The target was a peptidyl-prolyl cis-trans isomerase, an enzyme that interconverts the cis and trans forms of peptide bonds preceding proline. Its binding site spanned strands, loops and a short helical stretch, mixing hydrophobic side chains with polar and charged ones.

Target sequence: MKVATIKTNRGDIRVELFEDKVPKTVANFEKLAGDGFYDGLKFHRVIDDFMVQTGCPHGTGTGDAGYKFDDEFHPDLKHDGPGVLSMANAGPNTNGSQFFITHVETSWLDGKHSVFGKVLGEGQEVVDAIKQGDVMEKVSVGEE

The starting design was a helical minibinder of 64 residues: DEEEIEELIEKLEDLIDEVIKNKSFSEKQTKSIVEFALDEIETKDEDDISFAIYILEGFLEENQ

Backbone model:
């Protein structure tokens, strides 16, 4: 099982990454994490009862990576509750580095935003405590 | 580009009006989605505003 650890100033969020179902999206996240791209980035948007958004160093998702990539959907992966990791975008096939983690079910996003992970264990308590301006201090990816 | 950003803002403002006018949405959902959209407008960032447009378009499509 591929697992990301997002260390924040509020605590750690462990995330299962759905590599088997959405390999391109997970590979992008893993590459950015391994390059240190996410380290020190803020949760620049936090909307209660919706989601927390991060992964943008300058308010853009595409400037630093130099590329966009296509949506990757899997029928078993839906915005069906809290703790869903999904890609922010600027419309179809515009994925970059930005992603969000849900507070609640956001099923209207199904088929529009690529779901690629879920929060494990008690990590949702950390997600729910995140405030705008909080920081991902370190993002690492490993097995298990 | 200021012209592209202003066009996107106008479109997003129209979508916000549609969400507010549609009484089939819960008050809580409307509040969260409108707050999100207004916050993205304040960034003046093309990608942030486009994200909000796409989110609101999906929200309206799902709920007619």
């Amino acid at each position: 099982m591929k697992v990301a650890t997002i260390k924040t100033n509020r605590g750690d969020i462990r995330v299962e990454l759905f590599e088997d179902k959405v390999p391109k999206t997970v590979a992008n996240f893993e590459k950015l994490a391994g390059d240190g791209f996410y380290d020190g980035l803020k949760f620049h948007r936090v909307i209660d009862d919706f989601m927390v958004q991060t992964g943008c160093p300058h308010g853009t998702g595409t400037g630093d990576a130099g590329y966009k990539f296509d949506d990757e959907f899997h029928p078993d992966l839906k915005h069906d509750g809290p703790g869903v990791l999904s890609m922010a975008n600027a419309g179809p096939n515009t994925n970059g580095s930005q992603f969000f983690i849900t507070h609640v079910e956001t099923s209207w996003l199904d088929g529009k935003h690529s779901v690629f992970g879920k929060v494990l264990g008690e990590g949702q308590e950390v997600v729910d405590a995140i405030k705008q301006g909080d920081v991902m201090e370190k993002v690492s990816v490993g097995e298990e | 580009d200021e012209e592209e950003i202003e066009e996107l803002i106008e479109k997003l403002e129209d979508l916000i009006d549609e969400v507010i006018k549609n009484k089939s949405f819960s008050e809580k959902q409307t509040k969260s989605i409108v707050e999100f959209a207004l916050d993205e407008i304040e960034t003046k960032d093309e990608d942030d505003i486009s994200f909000a447009i796409y989110i609101l378009e999906g929200f309206l499509e799902e709920n007619q």

All structures and binding effects described here were predicted by computation, and none was measured.

The binder met the target with its second and third helices. On the second, Ile33 and Phe36 lay against the surface around target Phe50, while Lys28 and Glu40 formed salt bridges with target Asp49 and Arg45, respectively. On the third, Phe51, Tyr54 and Ile55 gathered around target His113. Each variant was built on the baseline, meaning the best design so far, and its mutations were kept only if it improved on that design.

The first variant changed binder Phe51 to Thr, and its affinity was estimated to be far lower than the baseline's. The phenyl ring had rested against target Gln53, Ala88, Asn89 and His113. No reliable bound structure emerged for the variant, but a small, polar threonine probably could not cover the same surface.

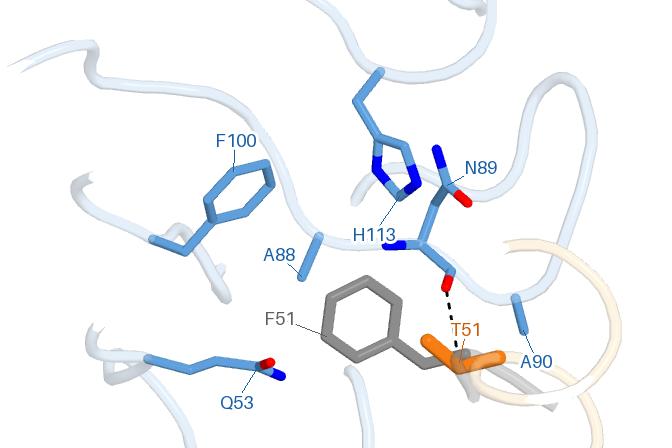
Phe51 to Thr near target Gln53, Ala88, Asn89 and His113, with the old side chain in gray, the new one in orange and target residues in blue. Dashes in these pictures mark polar contacts in a single prediction; some don't hold up in repeat predictions, and the text doesn't count them.

With Phe36 to Asp and Tyr54 to Asp, the design was predicted to be a much poorer binder. Phe36 had covered target Arg45, Ile47, Phe50 and Met51 on the strands, and Tyr54 had lain among target loop residues Asn89, Gly91, Pro92, Lys112 and His113. Aspartate offers little nonpolar surface and is costly to bury. Either mutation could have been responsible, and the new contacts were uncertain.

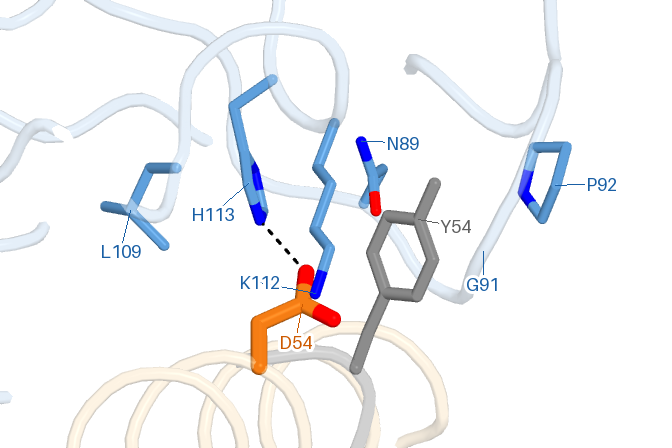
Tyr54 to Asp beside target Asn89, Gly91, Pro92, Lys112 and His113.

Phe51 to Trp and Glu61 to Asp, applied together, were expected to yield a far looser binder. The first enlarged the ring beside target His113, and the second shortened a side chain that had formed a salt bridge with target Lys112. Crowding and lost reach were both plausible, but the complex could not be modelled with confidence.

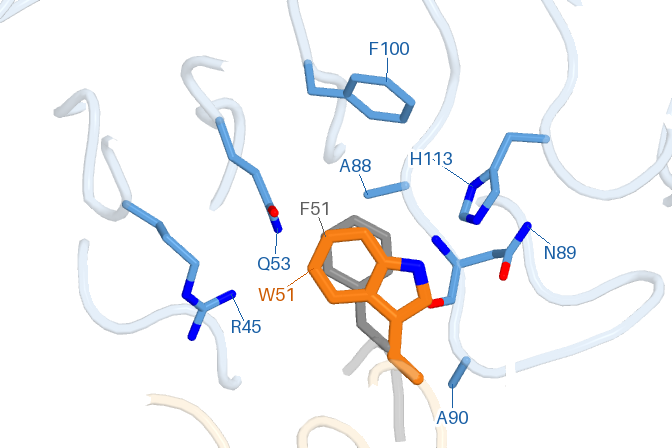
Phe51 to Trp near target Arg45, Gln53, Asn89 and His113.

For Phe36 to Trp, the computed outcome was looser binding than the baseline's. Tryptophan kept the position aromatic, which suggested that the patch around target Ile47, Phe50 and Met51 was also sensitive to ring size or shape. Where the larger ring would settle remained unclear.

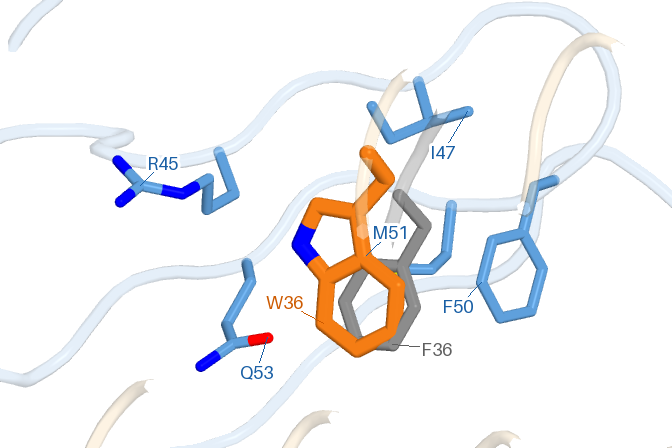
Phe36 to Trp with target Arg45, Ile47, Phe50 and Met51.

On Glu35 to Lys with Phe36 to Tyr, the predicted verdict was much worse. Both original residues had touched target Ile47, and the variant had no dependable pose. The added hydroxyl may have suited this largely nonpolar patch poorly, or the lysine may have been unfavorable near target Arg45.

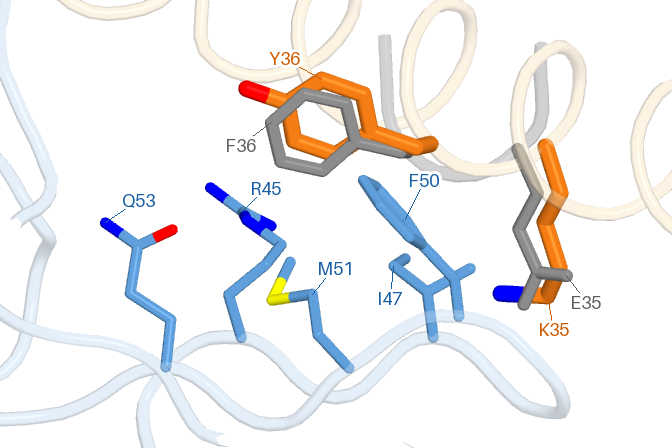
Phe36 to Tyr and Glu35 to Lys near target Arg45, Ile47, Phe50 and Met51.

The Phe51 to Leu variant's affinity was estimated to fall far below the baseline's. Leucine is hydrophobic but lacks the broad, flat face that phenylalanine had presented to target Gln53, Ala88, Asn89 and His113. Although its contacts could not be established, the result implied that hydrophobicity alone was insufficient here.

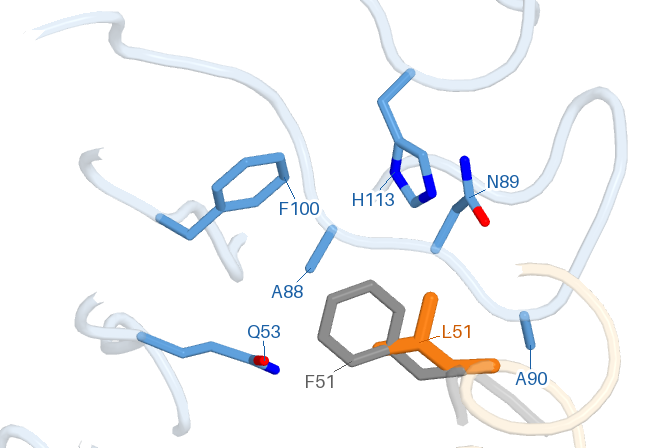
Phe51 to Leu among target Gln53, Ala88, Asn89 and His113.

Carrying Phe51 to Trp and Ile55 to Trp, the design was predicted to bind much more poorly. These positions lay a helical turn apart and both had touched target His113, with Ile55 also meeting target Leu109. Two bulky indoles may have overfilled the space, though no trustworthy structure was available to show it.

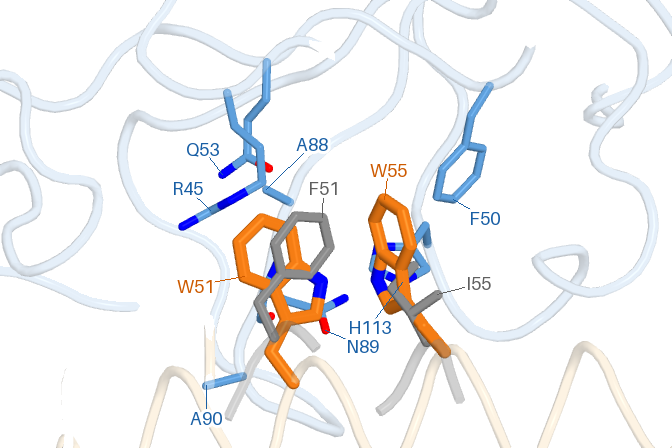
Phe51 to Trp and Ile55 to Trp near target Phe50, Gln53 and His113.

Applying Lys28 to Arg and Gln29 to Arg gave a binder computed to be tighter, and it became the baseline. Arg28 preserved the packing and salt bridge with target Asp49. Whereas Gln29 had only grazed target Trp108, Arg29 lay against it and reached target Glu105, forming a salt bridge and a hydrogen bond to its backbone. These new contacts offered a plausible explanation, although neither mutation was tested alone.

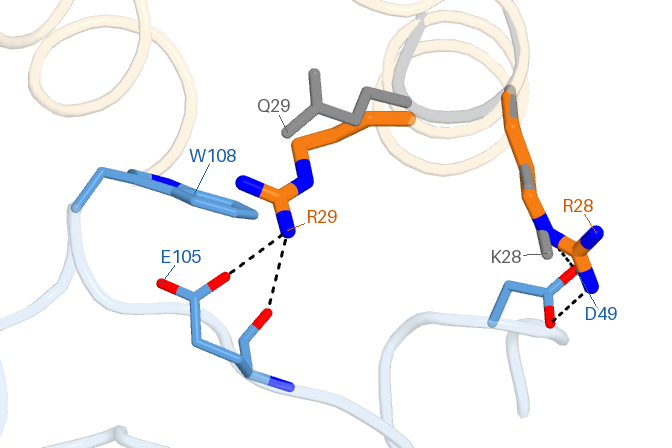
Gln29 to Arg and Lys28 to Arg with target Asp49, Glu105 and Trp108.

For Arg29 to Trp, the modelled outcome was a much looser binder. Tryptophan still met target Trp108 and hydrogen bonded to the backbone of target Glu105, but the salt bridge disappeared. Binder Arg28 also lost its packing against target Asp49, while binder Ser32 gained a hydrogen bond to that residue's backbone. The positive charge at position 29 therefore appeared to matter.

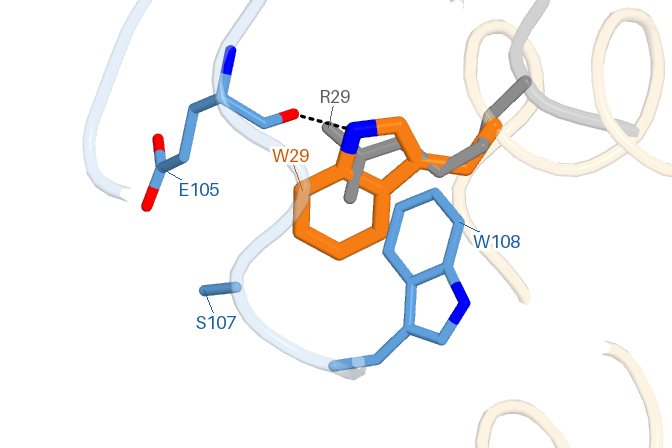
Arg29 to Trp beside target Glu105, Ser107 and Trp108.

Binder Asp48 to Ala was judged better in predicted binding and was carried forward. On the third helix, the aspartate had only brushed target Gly59 and Gln98, and the alanine made similarly faint contact with target Gly61. These contacts did not explain the gain. Alanine's preference for helices, or the removal of a charge from a very acidic stretch of the binder, may have helped.

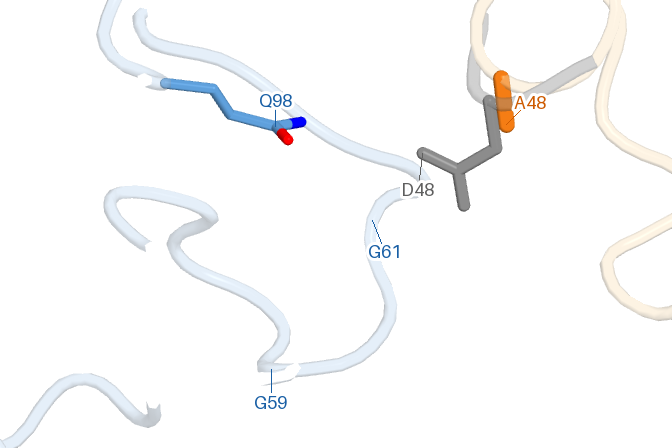
Binder Asp48 to Ala near target Gly59, Gly61 and Gln98.

The variant combining Ile33 to Phe and Phe51 to Ser had an estimated affinity far below the baseline's. Phe33 retained contact with target Trp108 but not Phe50, and Ser51 replaced the ring's packing with a hydrogen bond to the backbone of target Asn89. Binder Arg29 also lost its polar links to target Glu105. New contacts from binder Thr43 to target Thr62 and binder Ile55 to target Phe50 evidently did not compensate.

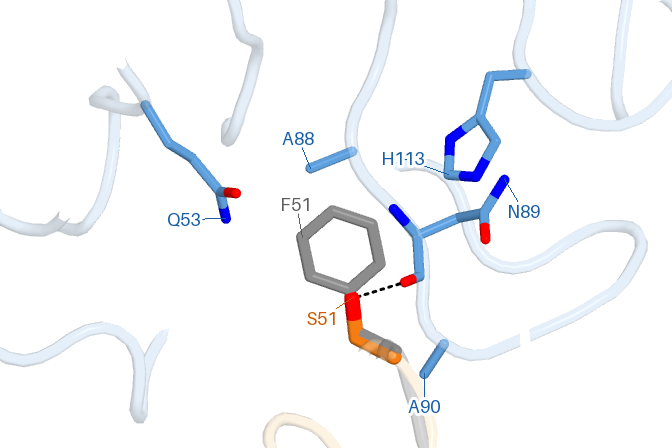
Phe51 to Ser with target Gln53, Ala88, Asn89 and His113.

Ile55 to Val left the binder predicted to be on par with the baseline, so isoleucine stayed. Valine still reached target Leu109 but no longer His113, and binder Phe36 lost contact with target Arg45. The position seemed to tolerate a slightly smaller branched side chain.

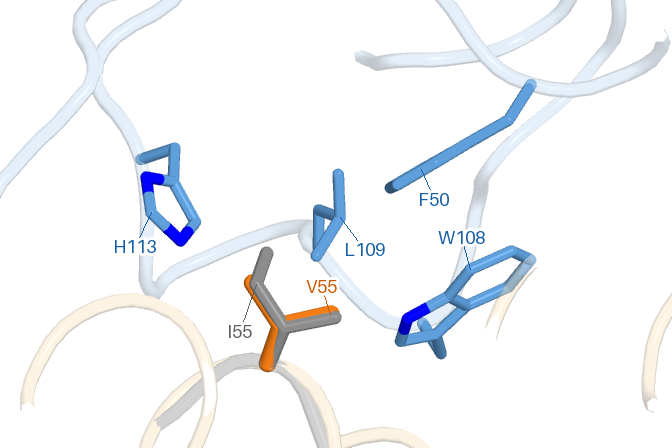
Ile55 to Val among target Phe50, Trp108, Leu109 and His113.

Arg29 to Lys and Ala48 to Gly, introduced together, were expected to yield a looser binder. Lysine kept the salt bridge to target Glu105 and the contact with target Trp108, but lost the backbone hydrogen bond. Glycine made no lasting target contact and may have destabilized its helix. Either change could have outweighed the new packing of binder Glu40 against target Arg45 and binder Ile55 against target Phe50.

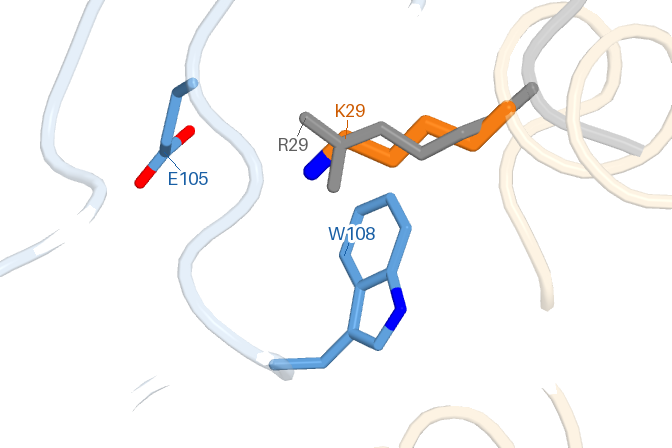
Arg29 to Lys beside target Glu105 and Trp108.

For Ser32 to Phe with Tyr54 to Gln, the computed result was far looser binding. Position 32 traded a hydrogen bond to the backbone of target Asp48 for packing against target Asp49, Phe50 and Trp108. Gln54 hydrogen bonded to target Asn89 and the Lys112 backbone and still touched His113, but left Gly91 and Pro92. Meanwhile, binder Arg29 parted from target Glu105, and binder Ile33 from target Trp108. The new interactions apparently cost more than they supplied.

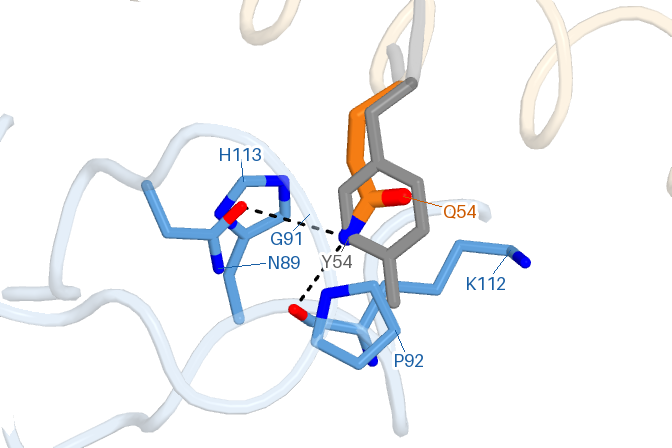
Tyr54 to Gln near target Asn89, Pro92, Lys112 and His113.

On Tyr54 to Leu with Phe59 to Tyr, the predicted verdict was worse. Leu54 touched only target Ala90 and Gly91, giving up the tyrosine's reach to Asn89, Pro92, Lys112 and His113. Position 59 stayed against target Trp108. Reduced coverage of the loops was a reasonable explanation, although the hydroxyl at 59 could also have contributed.

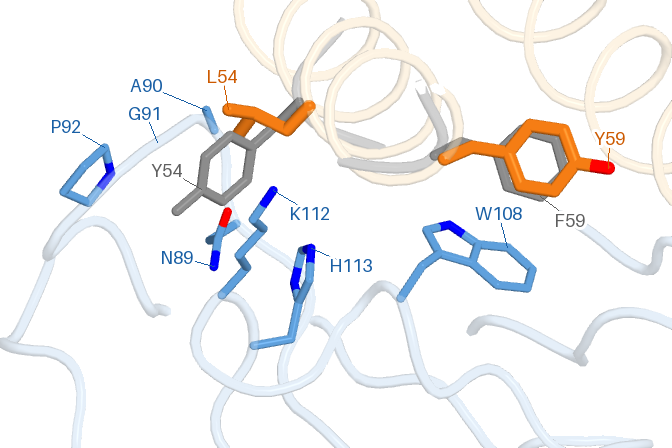
Tyr54 to Leu and Phe59 to Tyr with target Ala90, Gly91, Pro92 and Trp108.

With Phe51 to Tyr and Glu61 to Ile, affinity was estimated to be far lower than the baseline's. The pair added a hydroxyl to the ring that had faced target Gln53 and His113, and removed the acidic partner of target Lys112. The bound arrangement was too uncertain to show which mattered more.

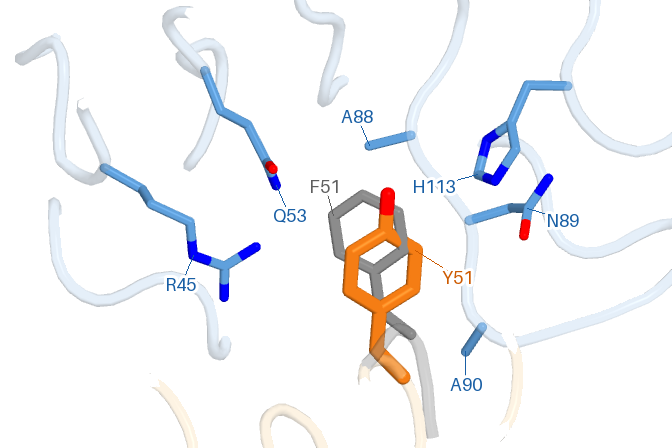
Phe51 to Tyr near target Arg45, Gln53, Asn89 and His113.

Asp39 to Trp and Phe59 to Leu made the design a better predicted binder, and both entered the baseline. Asp39 had touched target Arg45 and formed a salt bridge with it. Trp39 gave up that charge pairing but lay against both Arg45 and target Gln132, while Leu59 maintained contact with target Trp108. An indole can interact favorably with arginine's flat, charged group, which may have helped, but the two mutations were not separated.

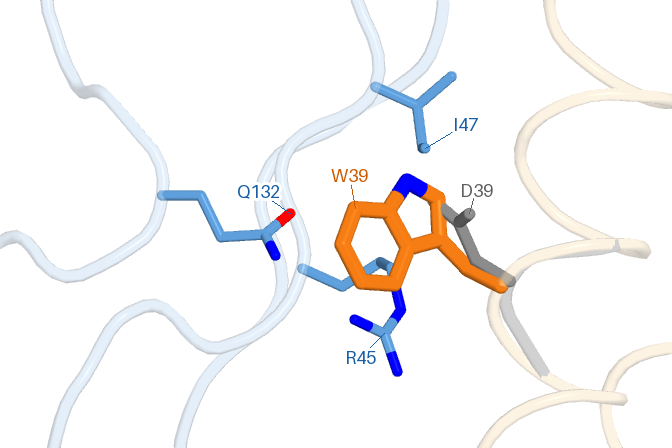
Asp39 to Trp beside target Arg45, Ile47 and Gln132.

Glu35 to Asp, applied to this binder, was predicted to loosen binding and was not kept. Glutamate had rested against target Ile47, which aspartate scarcely reached. Because the charge was unchanged, the loss probably reflected the shorter side chain.

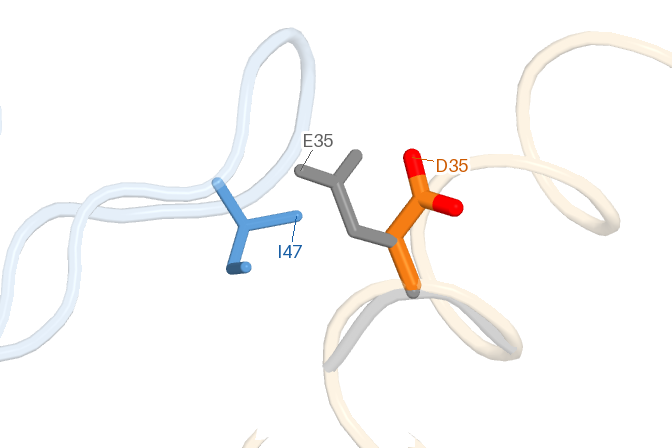
Glu35 to Asp next to target Ile47.

The best design overall was predicted to bind far better than the starting one, with a confidently modelled interface. It carried Lys28 to Arg, Gln29 to Arg, Asp39 to Trp, Asp48 to Ala and Phe59 to Leu.

Final sequence: DEEEIEELIEKLEDLIDEVIKNKSFSERRTKSIVEFALWEIETKDEDAISFAIYILEGLLEENQ

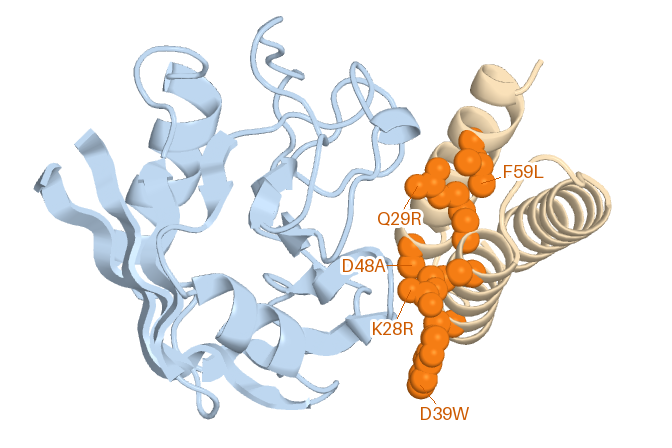
The final complex, with the target in pale blue, the binder in pale orange and side chains that differ from the start as orange spheres.

Taken together, the predictions favored an interface built around binder Phe36, on the target's strands, and binder Phe51, beside target Gln53 and His113. Every variant that replaced either fared worse. Binder Tyr54 also appeared worth keeping against the loops, although it was only changed alongside other mutations. At binder position 55, either isoleucine or valine served against target Leu109.

Around this core, the predictions favored arginines at binder positions 28 and 29, facing target Asp49 and Glu105, glutamate at 35 to reach target Ile47, and alanine over aspartate at 48. They also favored the pairing of tryptophan at 39, against target Arg45 and Gln132, with leucine at 59, against target Trp108. They argued against resizing the central rings, trading their packing for polar contacts, shortening the side chain at 35, or removing the positive charge that faced target Glu105.